Side-chain swaps in a minibinder against a Nocardia tail assembly chaperone

The target was a tail assembly chaperone from Nocardia, possibly a single domain of the full protein. Its binding site lay along strands and adjoining loops, where acidic side chains sat beside small nonpolar patches.

Target sequence: MTARRLSIKDFEEQALAALGQPPGYTLVLDDDAGEIHIPHPLLVADERLAEIEAVQTGSDLDRDTVTDPDTGAQHSIPATPAAIGGVAAEPTQVRLARAVLGRADHETFLAHGGKSAHVALAWEAMAAEVKAAAPKPSR

Starting binder, 87 residues: MSSRFRRRRRLRDIKFKDVKMLVREAARSEGVKLSRKKFKIVVLMLWHYIQYLEAEAEASGGGDDADDDVITEEELEEIIRFFISLV

This is the structural model for those sequences.
Amino acid sequence: MTARRLSIKDFEEQALAALGQPPGYTLVLDDDAGEIHIPHPLLVADERLAEIEAVQTGSDLDRDTVTDPDTGAQHSIPATPAAIGGVAAEPTQVRLARAVLGRADHETFLAHGGKSAHVALAWEAMAAEVKAAAPKPSR
Amino acid sequence: MSSRFRRRRRLRDIKFKDVKMLVREAARSEGVKLSRKKFKIVVLMLWHYIQYLEAEAEASGGGDDADDDVITEEELEEIIRFFISLV
């Protein structure tokens, strides 16, 4: 059978329509200071998605090697205390918001009283809707 | 939770098998089901953290400081919740 042909933009529009979701959130800053966009997970470029996932799993953190006392096997886990490049890591929600918005937009957002936790919640809510639409059973 | 997990605990008294029990109880309390692989990783994170705290207590003057070598069950639950969120 021949696969259907859709432009990338058409595919994205159809996927969002199937979910009944907009292409993200636009946060309007007070006093006409501009807008901050929280992209929908389906529209995020691969590099930024990788950054977001690294924050969510802690793989952006420095690593320690630990030995399982029962088996002797070695495992790589996030450093204790949490650090990036030897410097104490910012809270996970702050790092997530920066990854989602990008550095420049995150700085602007904070300068206008924005809270990183709100960005993290918005992203997680949209991501949860994508996951809930997946056909795989959960156990 | 049971009263045995609401007490202060000395860090040196927490053994690896206790860590496994603490993670299991915290996951149950949070309503989170951990795969065998994820459970092992969370257990190792907590074990490693406890060893770090024990080492910090030793370095800062040993057990003479009354609060450096103990941890509450509430603190443990908070830490476990955080580690669960990483996996």

The structures and outcomes described here reflect how a prediction model saw the interface, and none was measured in a laboratory.

At the start, binder helix 3 supplied most of the contacts. Its L44 lay against target V66, D68 and H75, M45 against target I77, and W47 against target P69. Binder H48 hydrogen-bonded to target D64 and rested on target V66 and I77, while binder Y49 and Y52 met target T80, with Y52 also reaching target P81. From helix 2, F16 covered target P69 and D70, and K20 formed a salt bridge with that aspartate. Each step applied swaps to the working design, meaning the best binder so far, and was judged against it.

1. Adding F16M/H48R was predicted to make binding much weaker. The variant could not be placed reliably on the target. The swaps removed the ring over target P69 and D70 and the histidine bonded to target D64. Either loss may have mattered, but the two could not be separated, and the starting binder was kept.

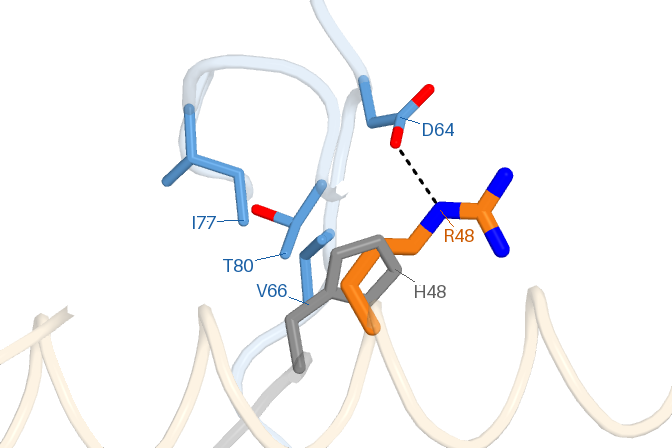
Binder swap H48R near target D64, V66, I77 and T80, with the old side chain gray, the new one orange and target residues blue, as in all close-ups. Each close-up shows one of several predicted models, with close polar atoms joined by dashes; the text follows the consensus of the predictions, so the two can differ.

2. With the working design as the baseline, M45F/F82Y sharply lowered predicted affinity. Binder M45 had lain against target I77, whereas F82 in helix 4 had no consistent partner. A rigid ring may fit that spot less readily than flexible methionine, but no dependable complex emerged to support this, and an indirect effect of F82Y remained possible.

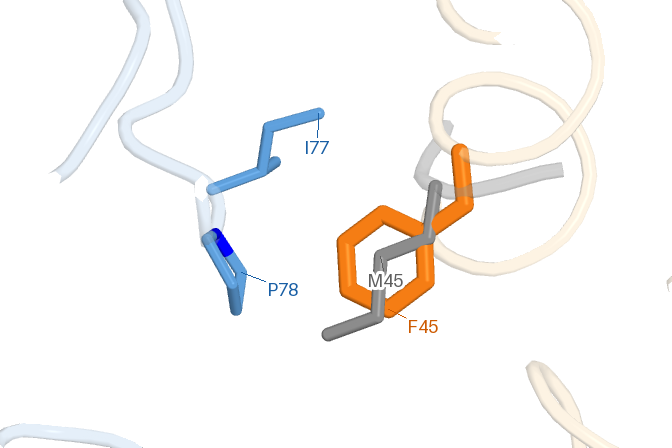
Binder swap M45F beside target I77 and P78.

3. Under F16H/K40S/L44I/M45Y, modelled binding was far worse. The swaps altered the nonpolar side chains facing target P69, V66 and I77, and removed a lysine that had grazed target D68 and H75. The binder's position became uncertain, and no single swap could be blamed.

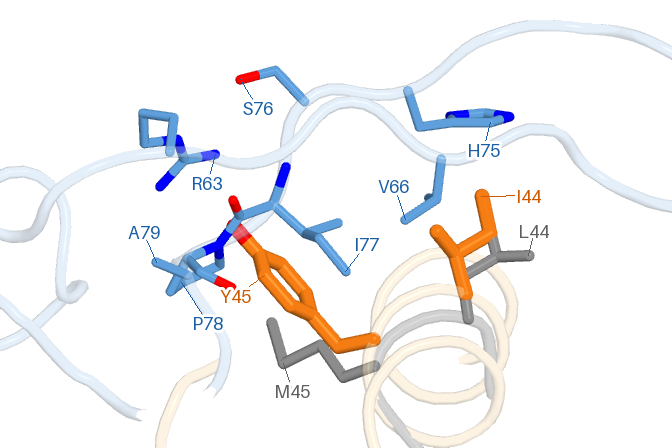
Binder swaps L44I/M45Y, overlaid on the earlier pose, near target residues including V66, H75, I77 and P78.

4. Introducing M45F/Y52M was expected to weaken binding greatly. Both positions lay in helix 3, where M45 had met target I77 and Y52 had met target T80 and P81. As in step 2, a binder carrying F45 found no clear placement, which cast suspicion on that residue without isolating it.

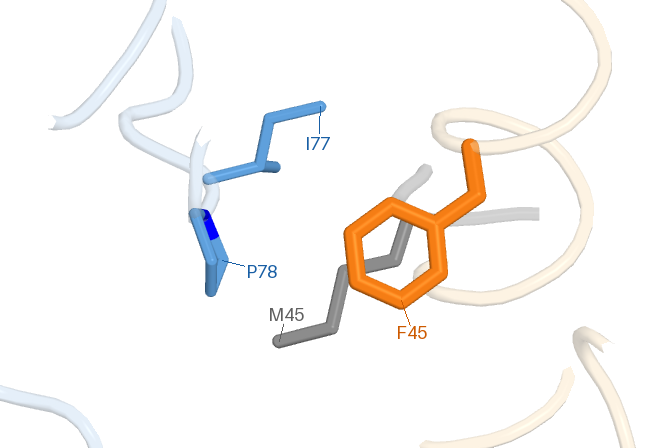
Binder swap M45F with target I77 and P78.

5. Relative to the working design, S85P/L86Y raised predicted affinity. Near the end of helix 4, L86 had only brushed target T57, but the larger Y86 lay against target T57, G58 and P78. Binder P85 lightly touched target Q56, where serine had made no lasting contact. The broader aromatic surface was a plausible source of the gain, although proline may also have helped by restricting the backbone. Both swaps were carried forward.

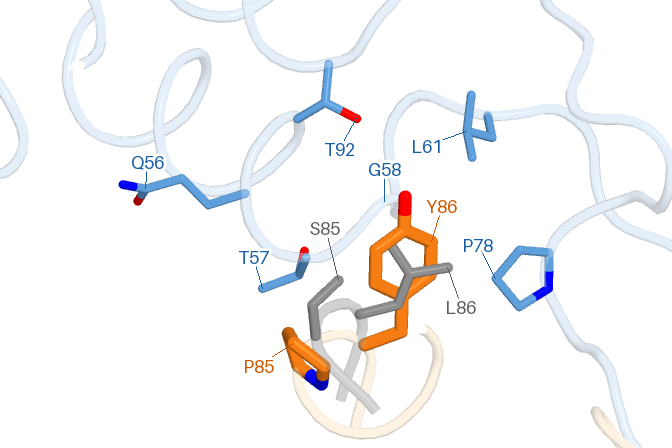
Binder swaps S85P/L86Y near target Q56, T57, G58 and P78.

6. Under Y49I/Y86S, computed binding was worse. Binder I49 still met target T80, as the tyrosine had, but the small S86 gave up the contacts with target T57, G58 and P78. Binder M45 also lost its contact with target P78. The pattern pointed toward position 86, without clearing Y49I, and both tyrosines were retained.

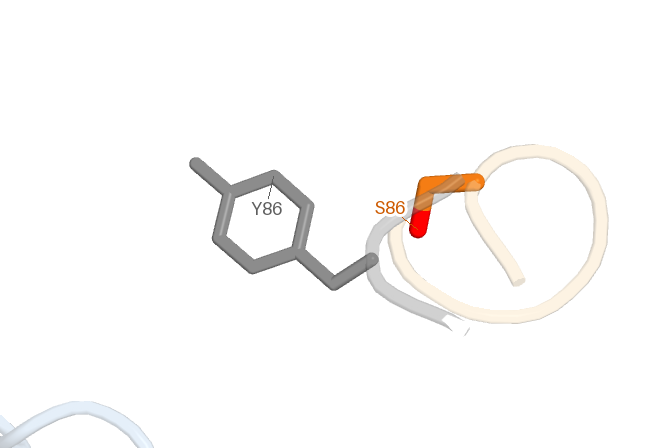
Binder swap Y86S, with the earlier binder overlaid on the new pose.

7. Adding L44Y/H48K was predicted to make binding weaker. Locally, the chemistry looked favorable. Binder Y44 kept the leucine's partners, reached target I77 and hydrogen-bonded to target D68 and H75. Binder K48 traded the histidine's packing for a salt bridge with target D64 and a hydrogen bond to the backbone of target T65. Elsewhere, binder F16, F83 and Y86 gained contacts with target D68, T80 and T92, respectively. However, the salt bridge from binder K40 to target D68 disappeared, binder Y52 left target T80, and binder Y86 left target T57. The losses may have outweighed the gains, and the variant was set aside.

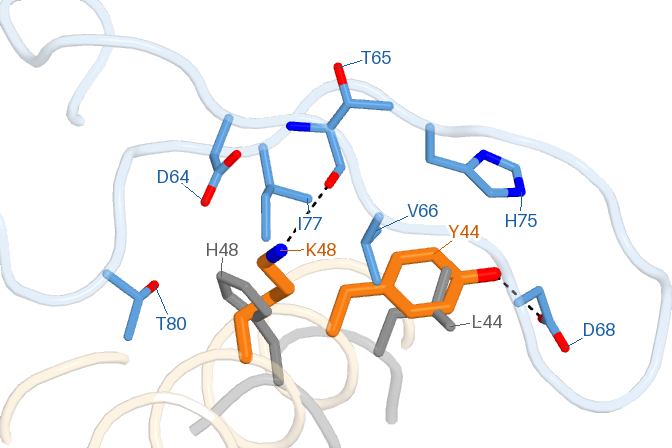
Binder swaps L44Y/H48K among target D64, T65, V66, D68, H75 and I77.

8. Against the same baseline, M21R/L44Y greatly lowered computed affinity. Binder M21 in helix 2 had no regular target contact, while L44 had rested on target V66, D68 and H75. No trustworthy complex was obtained. Because Y44 had been accommodated in step 7, the new arginine or the absence of K48 may have been responsible, but the contacts could not settle this.

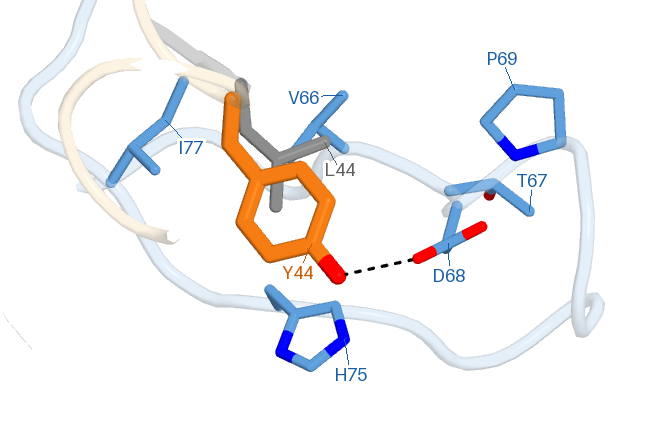
Binder swap L44Y near target V66, D68, H75 and I77.

9. Under Y49F/Y86F, predicted binding was worse. Each swap removed only a hydroxyl group. Binder F49 stayed on target T80, whereas F86 no longer held against target T57, G58 and P78. An aromatic ring alone therefore seemed insufficient at position 86, although a cost at position 49 could not be excluded.

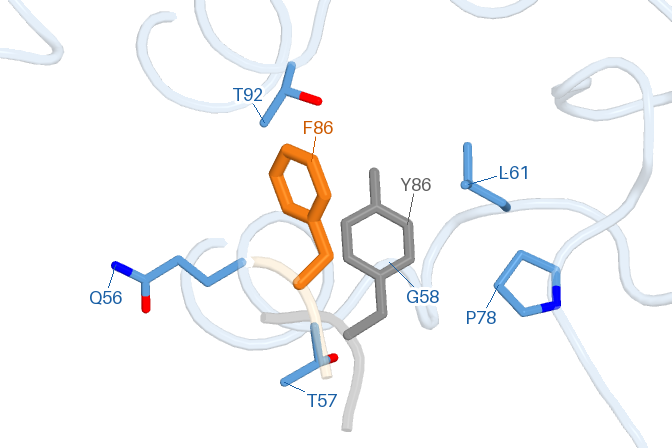
Binder swap Y86F near target T57, G58, P78 and T92.

10. Introducing W47L/H48N was expected to make binding far weaker. In helix 3, the broad W47 ring had covered target P69, and H48 had spanned target D64, V66 and I77. The smaller replacements may have left these surfaces poorly covered, though the modelled arrangement was too uncertain to show new contacts.

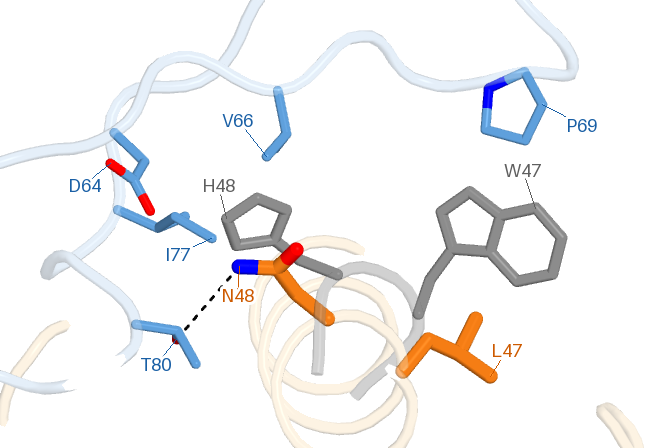
Binder swaps W47L/H48N near target D64, V66, P69 and I77.

11. Compared with the working design, L44Y/H48K/R81M/F83M raised predicted affinity. As in step 7, binder Y44 hydrogen-bonded to target D68 and H75, and K48 engaged target D64 and the T65 backbone. In helix 4, neither R81 nor F83 had held a target contact; M81 likewise made none, and M83 only skimmed target T80. Yet the binder shifted, bringing its P85 against target P91 and into a backbone-to-backbone hydrogen bond with target T92. Binder F16 gained contact with target D68, while K40 lost its bridge to that residue and Y52 left target T80 and P81. Only the two methionines distinguished this variant from step 7, so together they made the difference in this background, perhaps by changing how helix 4 settled. All four swaps were carried forward.

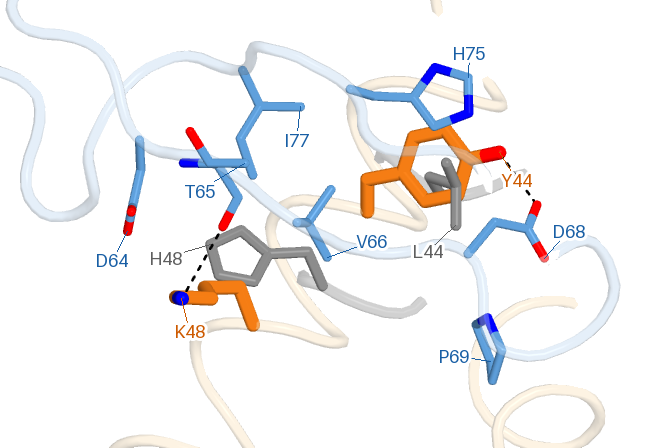
Binder swaps L44Y/H48K with target D64, T65, V66, D68, H75 and I77.

12. Under F16K/Y44K, modelled binding was much worse. Binder F16 had covered target D68, P69 and D70, and Y44 had combined packing with hydrogen bonds to target D68 and H75. Lysines might seem suited to this acidic stretch, but the variant had no convincing docked position. Positive charge apparently could not replace the two rings together.

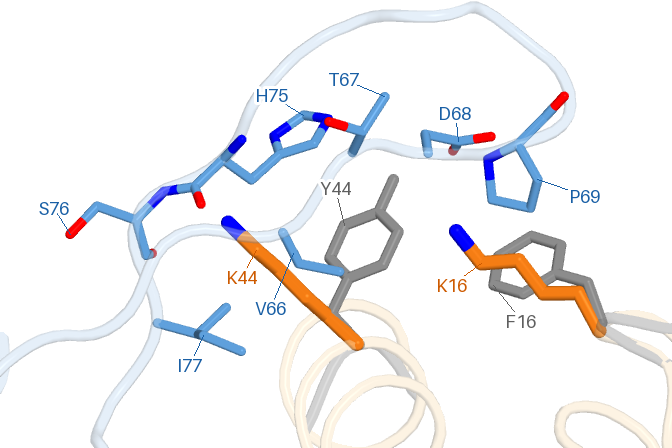
Binder swaps F16K/Y44K, overlaid on the earlier pose, near target V66, D68, P69, H75 and I77.

13. Adding Y49L/Y86L was predicted to weaken binding severely. In the shifted working design, Y49 still met target T80, but Y86 now lay among target A82, A89, E90 and P91, with a hydrogen bond to the A89 backbone. Leucine offered neither a flat ring nor a hydroxyl, which may explain why the binder could no longer be placed with confidence.

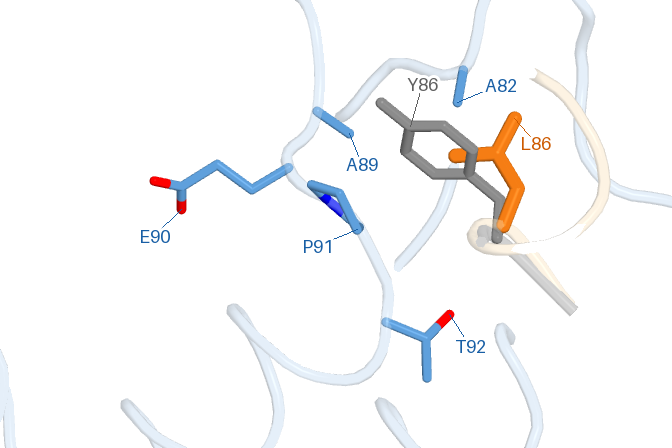
Binder swap Y86L, overlaid on the earlier pose, near target A82, A89, E90, P91 and T92.

14. With the working design as the baseline, Y52N/E58A raised computed affinity. Neither helix 3 residue had a persistent target contact beforehand. Afterward, N52 just reached target D64, A58 remained out of contact, and binder K48 gained packing against target I77. Removing a glutamate may have eased repulsion from the acidic site, but the small contact changes did not clearly explain the result. Both swaps were carried forward.

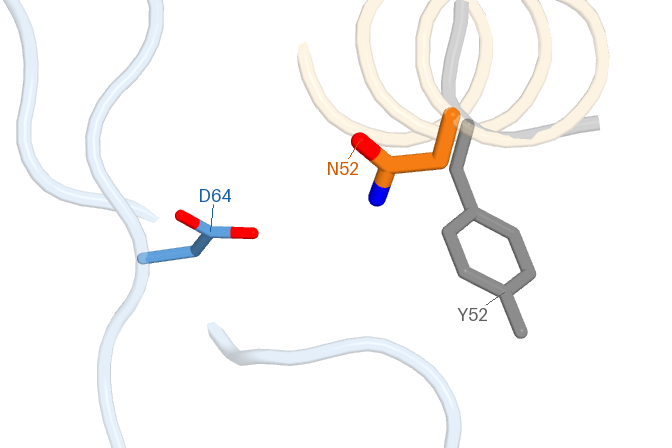
Binder swap Y52N beside target D64.

15. Under Y44L/K48H/P85R/Y86L, predicted binding was far worse. Three swaps restored starting residues, removing the groups that had bonded to target D68, H75 and A89 and the lysine paired with target D64. The other replaced the proline lying on target P91. With both contact regions altered at once, no reliable binding mode remained and individual costs could not be assigned.

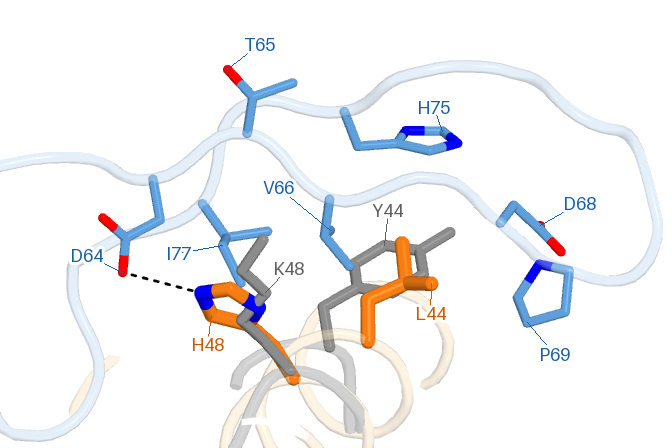
Binder swaps Y44L/K48H near target D64, T65, V66, D68, H75 and I77.

16. Introducing R12D/Q51E was expected to leave binding about the same. Binder position 12, in a loop, stayed clear of the target with either residue, and E51 in helix 3 lost the glutamine's faint contact with target V66. The salt bridge from binder K48 to target D64 also disappeared, suggesting that this bridge alone was not decisive. The working design was left unchanged.

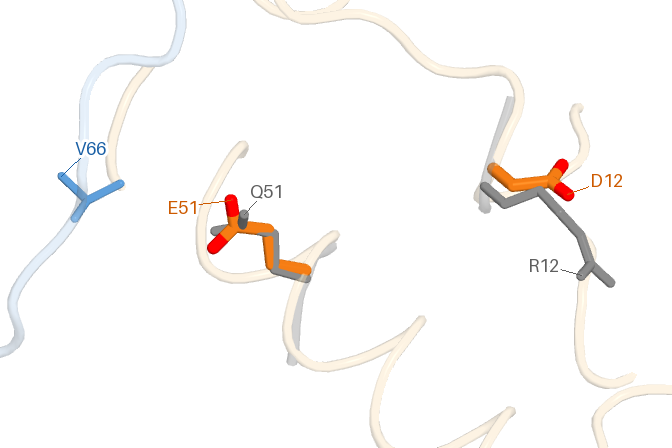
Binder swaps R12D/Q51E, with target V66.

17. Relative to the working design, F16L/P85L sharply lowered modelled affinity. Binder L16 kept target P69 but lost target D68 and D70, while L85 retained none of the proline's contacts with target P91 and T92. Binder K20 also lost its salt bridge with target D70, and binder Y44 and K48 ceased to pack against target I77 and D64, respectively. Changes at the two edges of the interface thus appeared to loosen its middle.

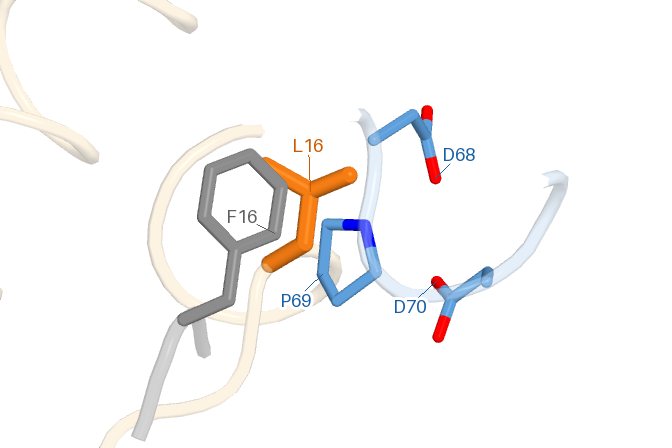
Binder swap F16L beside target D68, P69 and D70.

18. Under Y49D/P85V, computed binding was much worse. The short, charged D49 failed to keep the tyrosine's contact with target T80, and V85 no longer engaged target P91 or T92. Binder Y86 lost its packing and hydrogen bond at target A89 and met target P78 instead, while K48 lost packing on target D64. As in step 17, the backbone bonding to target T92 vanished along with the proline, suggesting that its rigid ring had held the chain in a suitable shape.

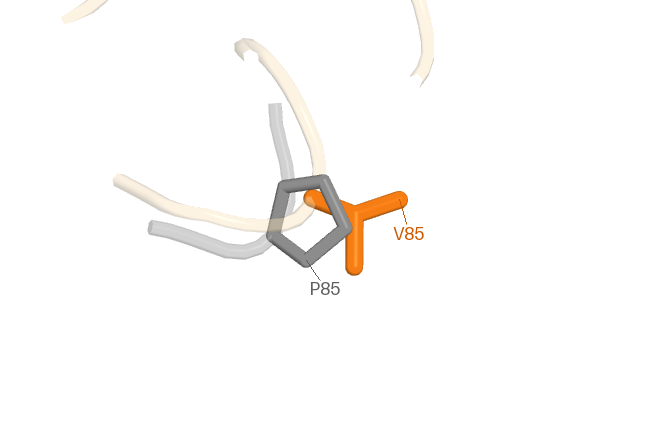
Binder swap P85V, with the earlier binder overlaid on the new pose.

The best design overall was the one from step 14. It carried L44Y/H48K/Y52N/E58A/R81M/F83M/S85P/L86Y, had a confidently modelled interface, and was predicted to bind far better than the start.

Final binder: MSSRFRRRRRLRDIKFKDVKMLVREAARSEGVKLSRKKFKIVVYMLWKYIQNLEAEAAASGGGDDADDDVITEEELEEIIMFMIPYV

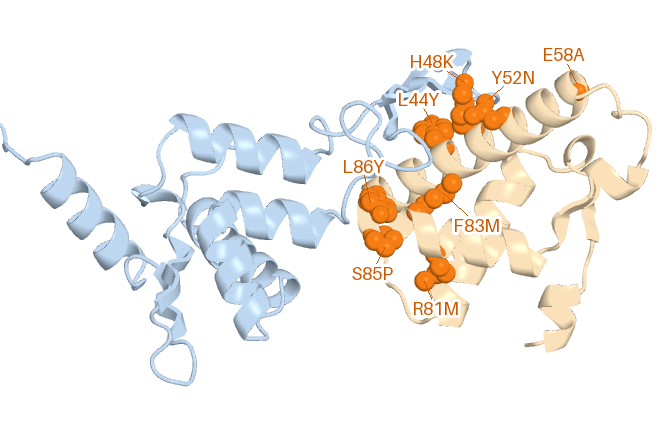
The whole final complex, with the target pale blue, the binder pale orange and side chains that differ from the start as orange spheres.

Along the target's strands, the predictions favored side chains that combined packing with polar bonds. Binder Y44 covered target V66 and I77 while bonding to target D68 and H75, and binder K48 reached target D64, T65 and I77. This pair helped only when accompanied by binder M81 and M83, and N52 with A58 added a further gain despite little direct contact. Around them, the favored binder kept aromatic F16 and W47 over target P69, positive K20 beside target D70, flexible M45 on target I77 and P78, and bulky Y49 on target T80. At the end of helix 4, the predictions favored proline at 85 against target P91 and T92, and tyrosine at 86, able both to pack and to bond to the backbone of target A89.

The predictions disfavored variants that replaced binder F16, put a ring at 45, shrank 47 and 48 together, or replaced Y49, P85 or Y86. Since those swaps always came in combination, these cautions apply more firmly to the combinations than to any single residue.